Tuning a minibinder against the chaperone ShcO1

The starting design is a helical minibinder of 82 residues that lays its second helix across its target, the type III chaperone ShcO1 from Pseudomonadota. All structures and binding outcomes here are computed, not measured.

Target sequence: MDNYPTQRLENVLRPLGADSAQLEALRQEGHLLWPLSAGNECLLVASADGKSVFIIHSLTSIDPEQDGRLLALSLHLNLTPAHTLNASIALDIDQRLLCLRYSHSLTHGDAEPLGQVLEQLQQLSLQLRETIARFRQDQQALLNRSANPAAMRGRSLMSEKQP

Starting binder: MSIEELLDTKLIRKALITIGQSDDPEGQFLLLIYYLKGFEKVDDEKIKEKVEELLEAVEEFAKRTGMYEEYKKALEEYERRR

From that second helix, the binder's L30, L31, L32, Y34 and Y35 cover a largely nonpolar patch that includes the target's L71, L75, A90, L91 and I93. On the first helix, L11 and K14 rest against target H76 and L79. Around the edges, binder D23 forms a salt bridge with target R101, and binder R81 forms another with target D94.

Each candidate is built on the best design so far, the current lead, and compared with it. Substitutions are always in the binder.

If you try L31->E, what would you expect for binding? Result: a large predicted decline. L31 nestles among the target's L71, L75, A90 and L91, while the glutamate variant has no reliable pose. Burying a charge among these nonpolar residues probably costs too much.

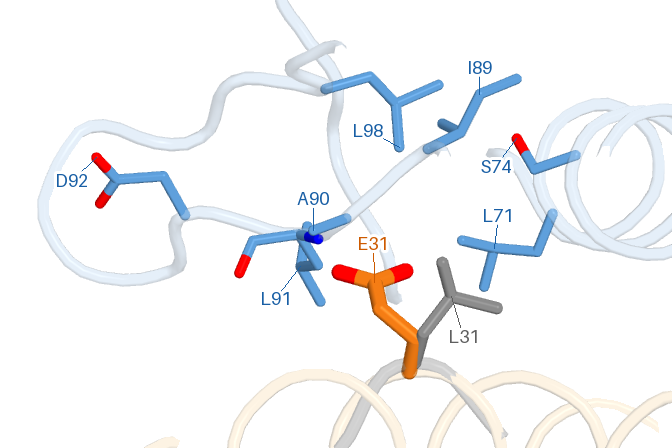
L31->E laid onto the earlier pose near target L71, A90 and L91, with the old side chain gray, the new one orange and target residues blue. In every panel, a dashed line is a polar contact in that particular model; only those that persist from model to model count as bonds in the text.

How does L31->T change affinity for the target? Result: it is predicted to lower it sharply. Again the binder cannot be placed with confidence. Threonine is uncharged, but it is shorter and more polar than leucine, which suggests this pocket needs filling with hydrocarbon.

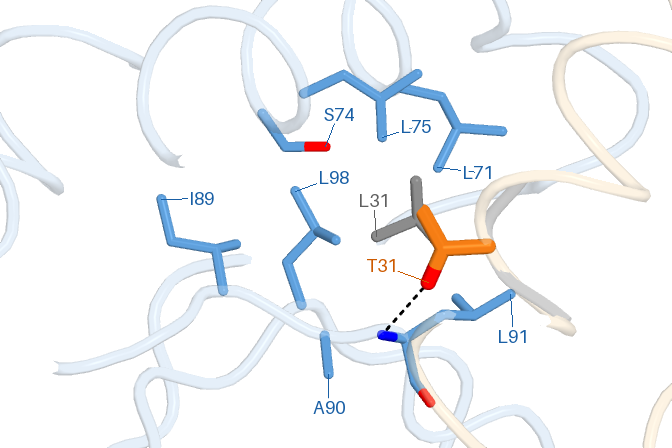
L31->T beside target L71, L75, A90 and L91.

Does the G38->S variant bind more tightly than the current lead? Result: yes, much more tightly in the prediction. G38 has no steady target contact, and serine only grazes the target's P64, E65 and G68. Elsewhere, binder L11 gains target L75 and binder F39 gains target G68, while L31 leaves target L71 and K41 loses a hydrogen bond to the target's E65 backbone. Replacing a flexible glycine may steady the helix, since the light new contact hardly explains so large a gain. This candidate becomes the lead.

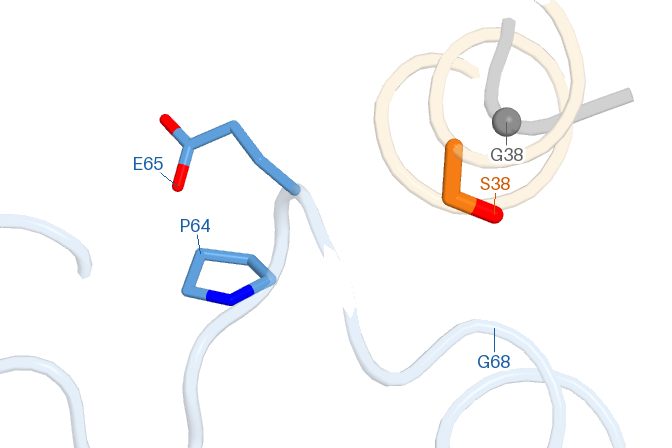
G38->S near target P64, E65 and G68.

Can the L11->T variant out-bind the current lead? Result: no, it is predicted to fall far short. Leucine lies against the target's L75 and H76. Threonine touches H76 and L79 but misses L75, and binder F39 comes away from target G68. Nonpolar reach toward L75 seems to matter here.

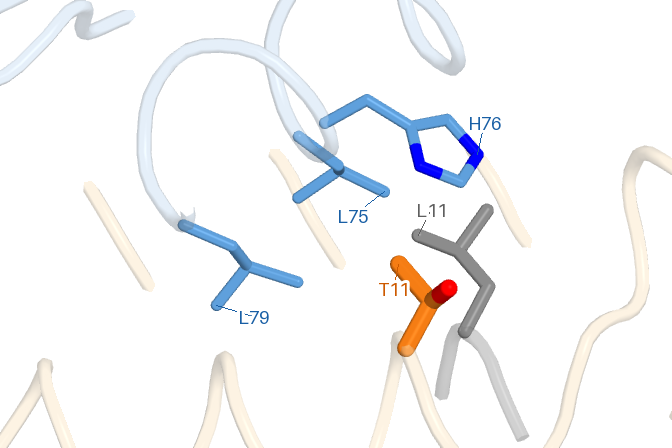
L11->T with target L75, H76 and L79.

Is predicted binding lower or higher after K14->R? Result: neither, it is essentially the same. Both residues lean on target L79, probably through the hydrocarbon stretch of a long, flexible, positively charged side chain. The lead keeps its lysine.

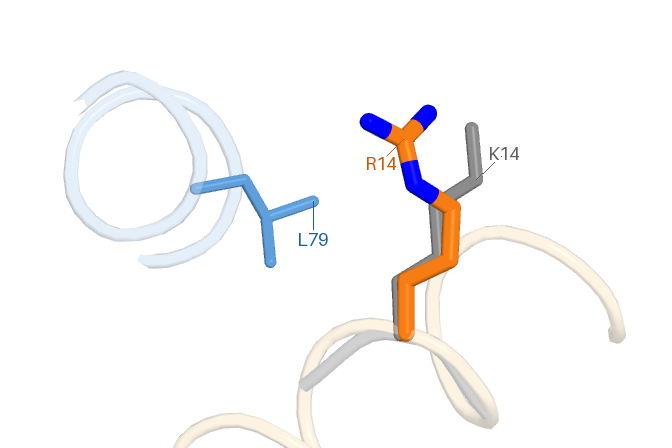
K14->R next to target L79.

True or false: Y35->R makes the binder weaker. Result: true, it is predicted to be far weaker. The tyrosine ring covers the target's L71, A72 and L75, and with arginine no trustworthy pose emerges. A flexible, charged side chain is likely a poor cover for this nonpolar face of the target's helix.

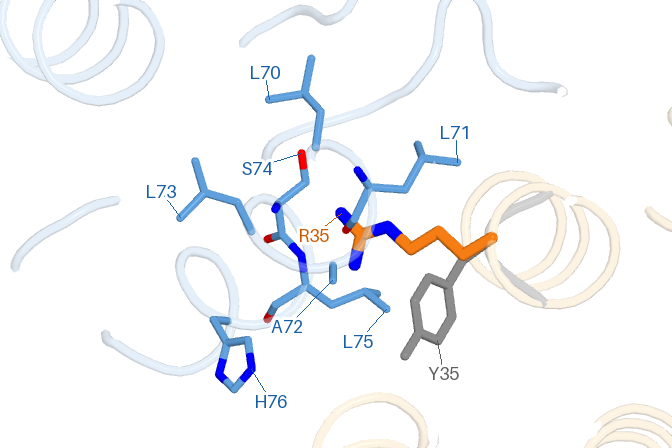
Y35->R laid onto the earlier pose beside target L71, A72 and L75.

What would you anticipate from L11->F/R81->F? Result: a predicted improvement. F11 keeps leucine's contacts with target L75 and H76 and extends to L79. F81 stays on target I93 and lies against D94, giving up the salt bridge. Binder T18 also meets target N78, while F39 loses target G68. Both rings plausibly bury more nonpolar surface, but they arrive together, so neither can take the credit alone. Both go into the new lead.

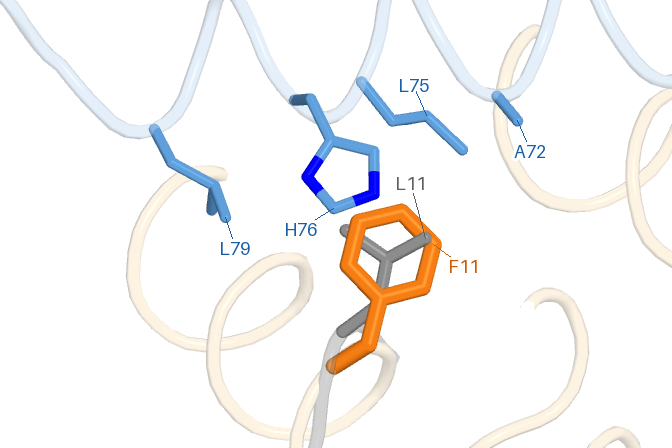
The L11->F substitution with target L75, H76 and L79.

What does M1->W/T18->I do to affinity? Result: it lowers the computed affinity. Tryptophan settles on the target's A72, L73 and H76, without the backbone hydrogen bond that M1 makes to target R69. Position 18 shifts from target N78 to L79, and binder D24 loses a salt bridge with target R101. The lost polar contacts may outweigh the new packing, though this candidate cannot tell us which substitution is responsible.

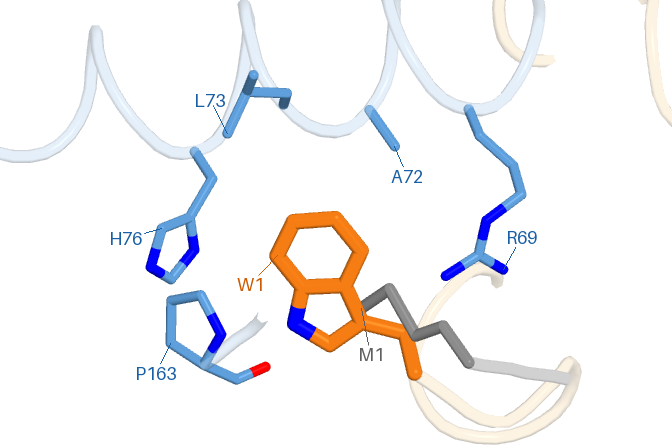
The M1->W substitution near target R69, A72, L73 and H76.

With L6->F, does the binder hold the target more tightly? Result: no, modelled binding is weaker. L6 rests on target R69, whereas phenylalanine moves over to A72, and binder T18 parts from target N78. The ring may fit this edge less well, although the contacts give no clear reason.

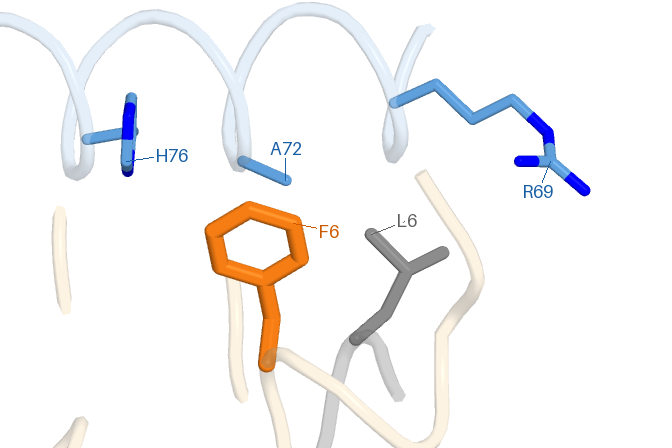
L6->F among target R69, A72 and H76.

Can F81->D beat the current lead? Result: no, it falls short in the prediction. Phenylalanine lies on the target's I93 and D94. Aspartate still touches I93 and forms a salt bridge with target R96, and binder R82 gains another with target E65. Exposed salt bridges often yield little because they compete with water, and these apparently do not repay the loss of the ring. Nearby target D94 may also repel the new charge.

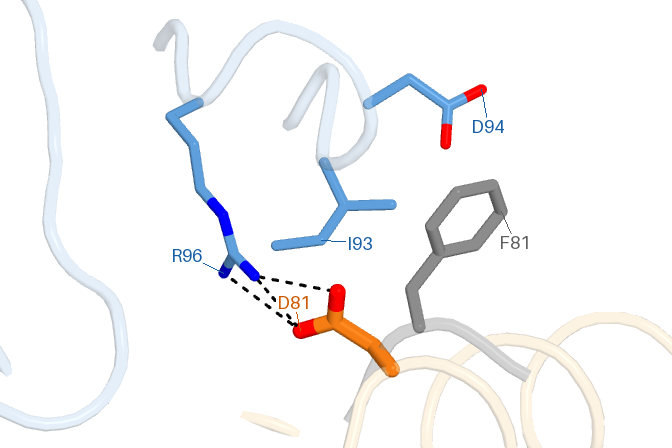
F81->D with target I93, D94 and R96.

Is binding lower or higher after A15->R/S38->V? Result: it is predicted to be much lower. In the lead, A15 just brushes target L79, and S38 skims target P64, E65 and G68. The variant yields no dependable pose. Either larger side chain could be crowding a close approach, and the two effects cannot be separated.

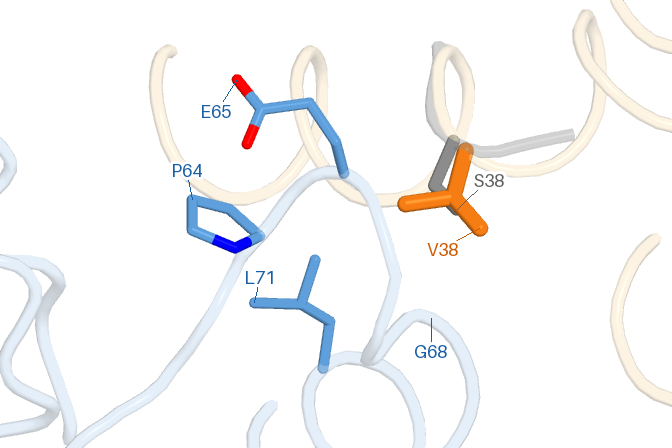
The S38->V substitution laid onto the earlier pose near target P64, E65, G68 and L71.

True or false: K14->Y weakens binding. Result: true, as computed. Tyrosine rests on target L79 just as lysine does, but binder L32 loses touch with target L75. Since arginine is tolerated, this position may prefer a flexible, positive side chain to a rigid ring.

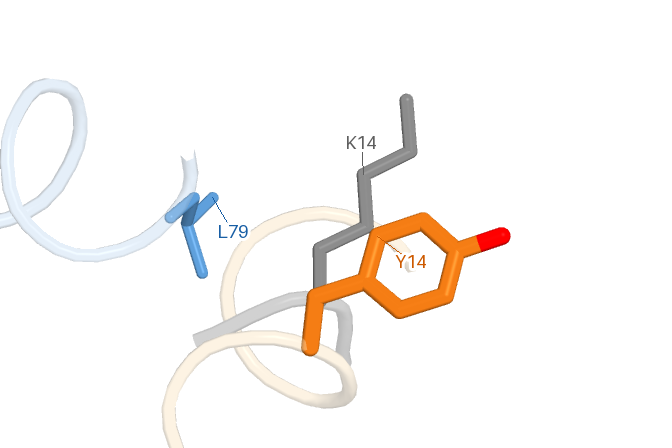
K14->Y next to target L79.

If you try M1->W by itself, what would you expect? Result: essentially no change in predicted binding. This time the backbone hydrogen bond to target R69 survives, and the ring adds contacts with A72, L73 and H76, while binder T18 loses target N78. Extra contact at a chain end evidently need not help. The tie also points to T18->I, alone or in combination, as the likely trouble in the earlier pair. The lead keeps M1.

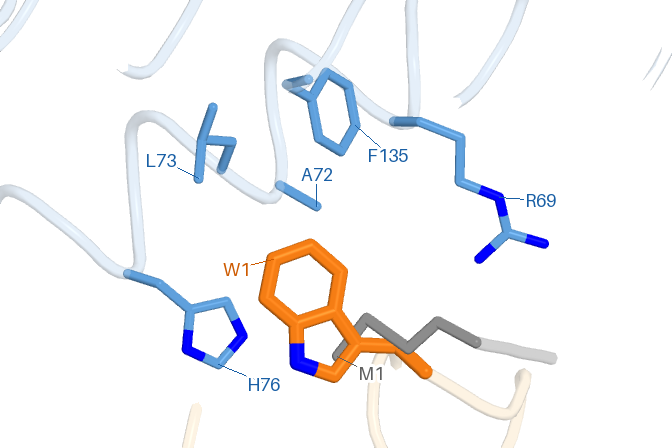
M1->W beside target R69, A72, L73 and H76.

How does G27->N affect affinity? Result: it is predicted to raise it. Glycine makes no lasting contact, but asparagine lies against target A90 and hydrogen bonds to the backbone of L91. Binder L30 also gains target L91, and L31 regains target L71. A short amide is well suited to satisfying backbone groups along a strand, and here it may help seat the neighboring leucines too. N27 joins the lead.

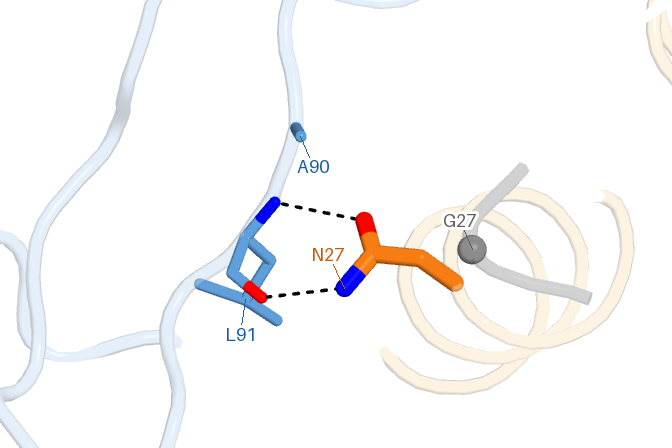
G27->N against target A90 and L91.

Does the T9->P variant bind more tightly than the current lead? Result: no, predicted binding is essentially unchanged. Neither residue has a steady contact with the target. Proline often disrupts helices, but it is probably tolerated this close to the start of one. T9 stays.

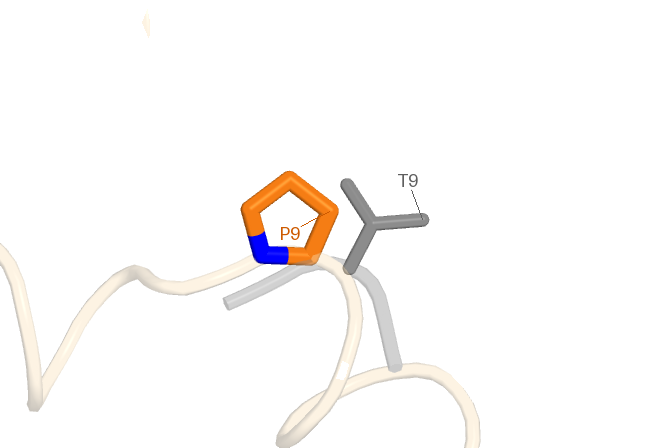
T9->P, with no target residue close enough to be drawn.

Can Y34->A out-bind the current lead? Result: yes, in the prediction it can. Tyrosine presses on the target's P64, L91 and I93, while alanine only lightly meets P64, L71 and L91. Other binder residues move in: F39 onto target G68, Y78 onto I93 and F81 onto P64. Meanwhile L31 loses target L71 and F81 loses target D94. The bulky ring may have been keeping its neighbors from settling against the target. This candidate takes over as lead.

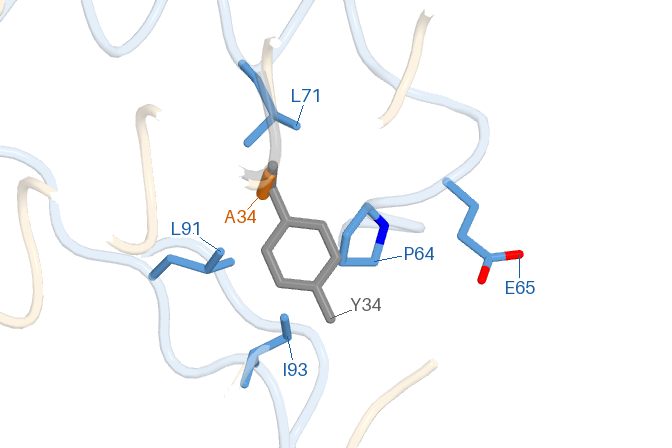
Y34->A near target P64, L71, L91 and I93.

Does F11->H leave binding lower or higher? Result: lower, by the computed estimate. Phenylalanine spans the target's L75, H76 and L79. Histidine makes only glancing contact with H76 and L79 and misses L75, so a smaller, polar ring appears to be a poor stand-in.

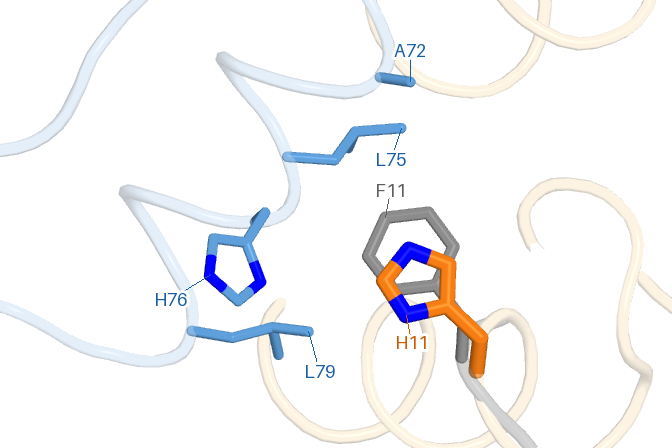
F11->H with target L75, H76 and L79.

True or false: I3->L/F11->Y makes the binder weaker. Result: true, it is predicted to be weaker. Position 3 only grazes target R69 with either side chain. Tyrosine keeps target L79 and hydrogen bonds to the backbone of H76, but gives up packing against L75 and H76. Binder M1 also loses its hydrogen bond to target R69. The pair is not separated, but losing L75 echoes what happens with threonine and histidine at position 11.

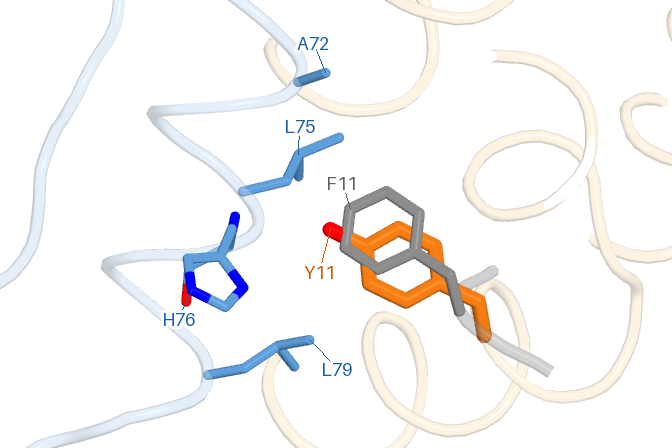
The F11->Y substitution with target L75, H76 and L79.

The best design overall carries L11->F/G27->N/Y34->A/G38->S/R81->F. It is predicted to bind far better than the starting design, and its interface is modelled with confidence.

Final binder: MSIEELLDTKFIRKALITIGQSDDPENQFLLLIAYLKSFEKVDDEKIKEKVEELLEAVEEFAKRTGMYEEYKKALEEYERFR

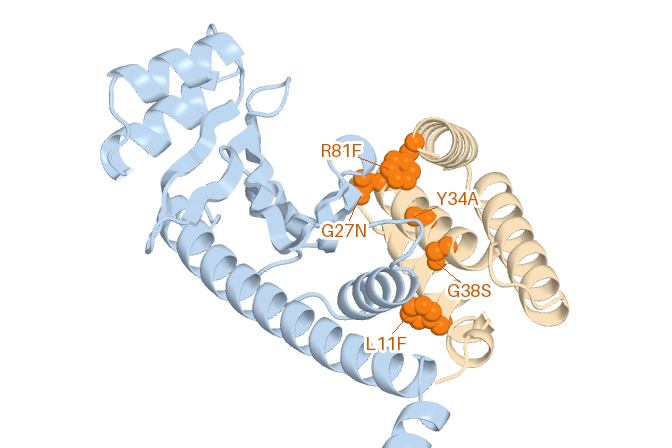
The final complex, with the target pale blue, the binder pale orange and the side chains that differ from the start shown as orange spheres.

So what does ShcO1 want from a binder? The predictions favor a nonpolar center on the target's L71, A72, L75 and L91, supplied by the binder's L30, L31, L32 and Y35. Charge at 31 or 35, or threonine at 31, is heavily penalized. Binder position 11 does best with a nonpolar side chain that reaches target L75, such as leucine or phenylalanine. At 81, phenylalanine against target I93 is favored over aspartate and its salt bridge.

Near the target's strand, the predictions favor asparagine at binder position 27, bonded to the L91 backbone. The final model also has binder Q28 hydrogen bonding to target N78 and the I89 backbone, and binder D23 and D24 pairing with target R101, though these residues are never varied. Facing target P64, small side chains are preferred, with alanine at 34 and serine at 38. Lysine or arginine suits position 14. Added bulk on the rim is not rewarded: aromatic rings at binder positions 6 and 14 lower predicted binding, and one at position 1 gains nothing.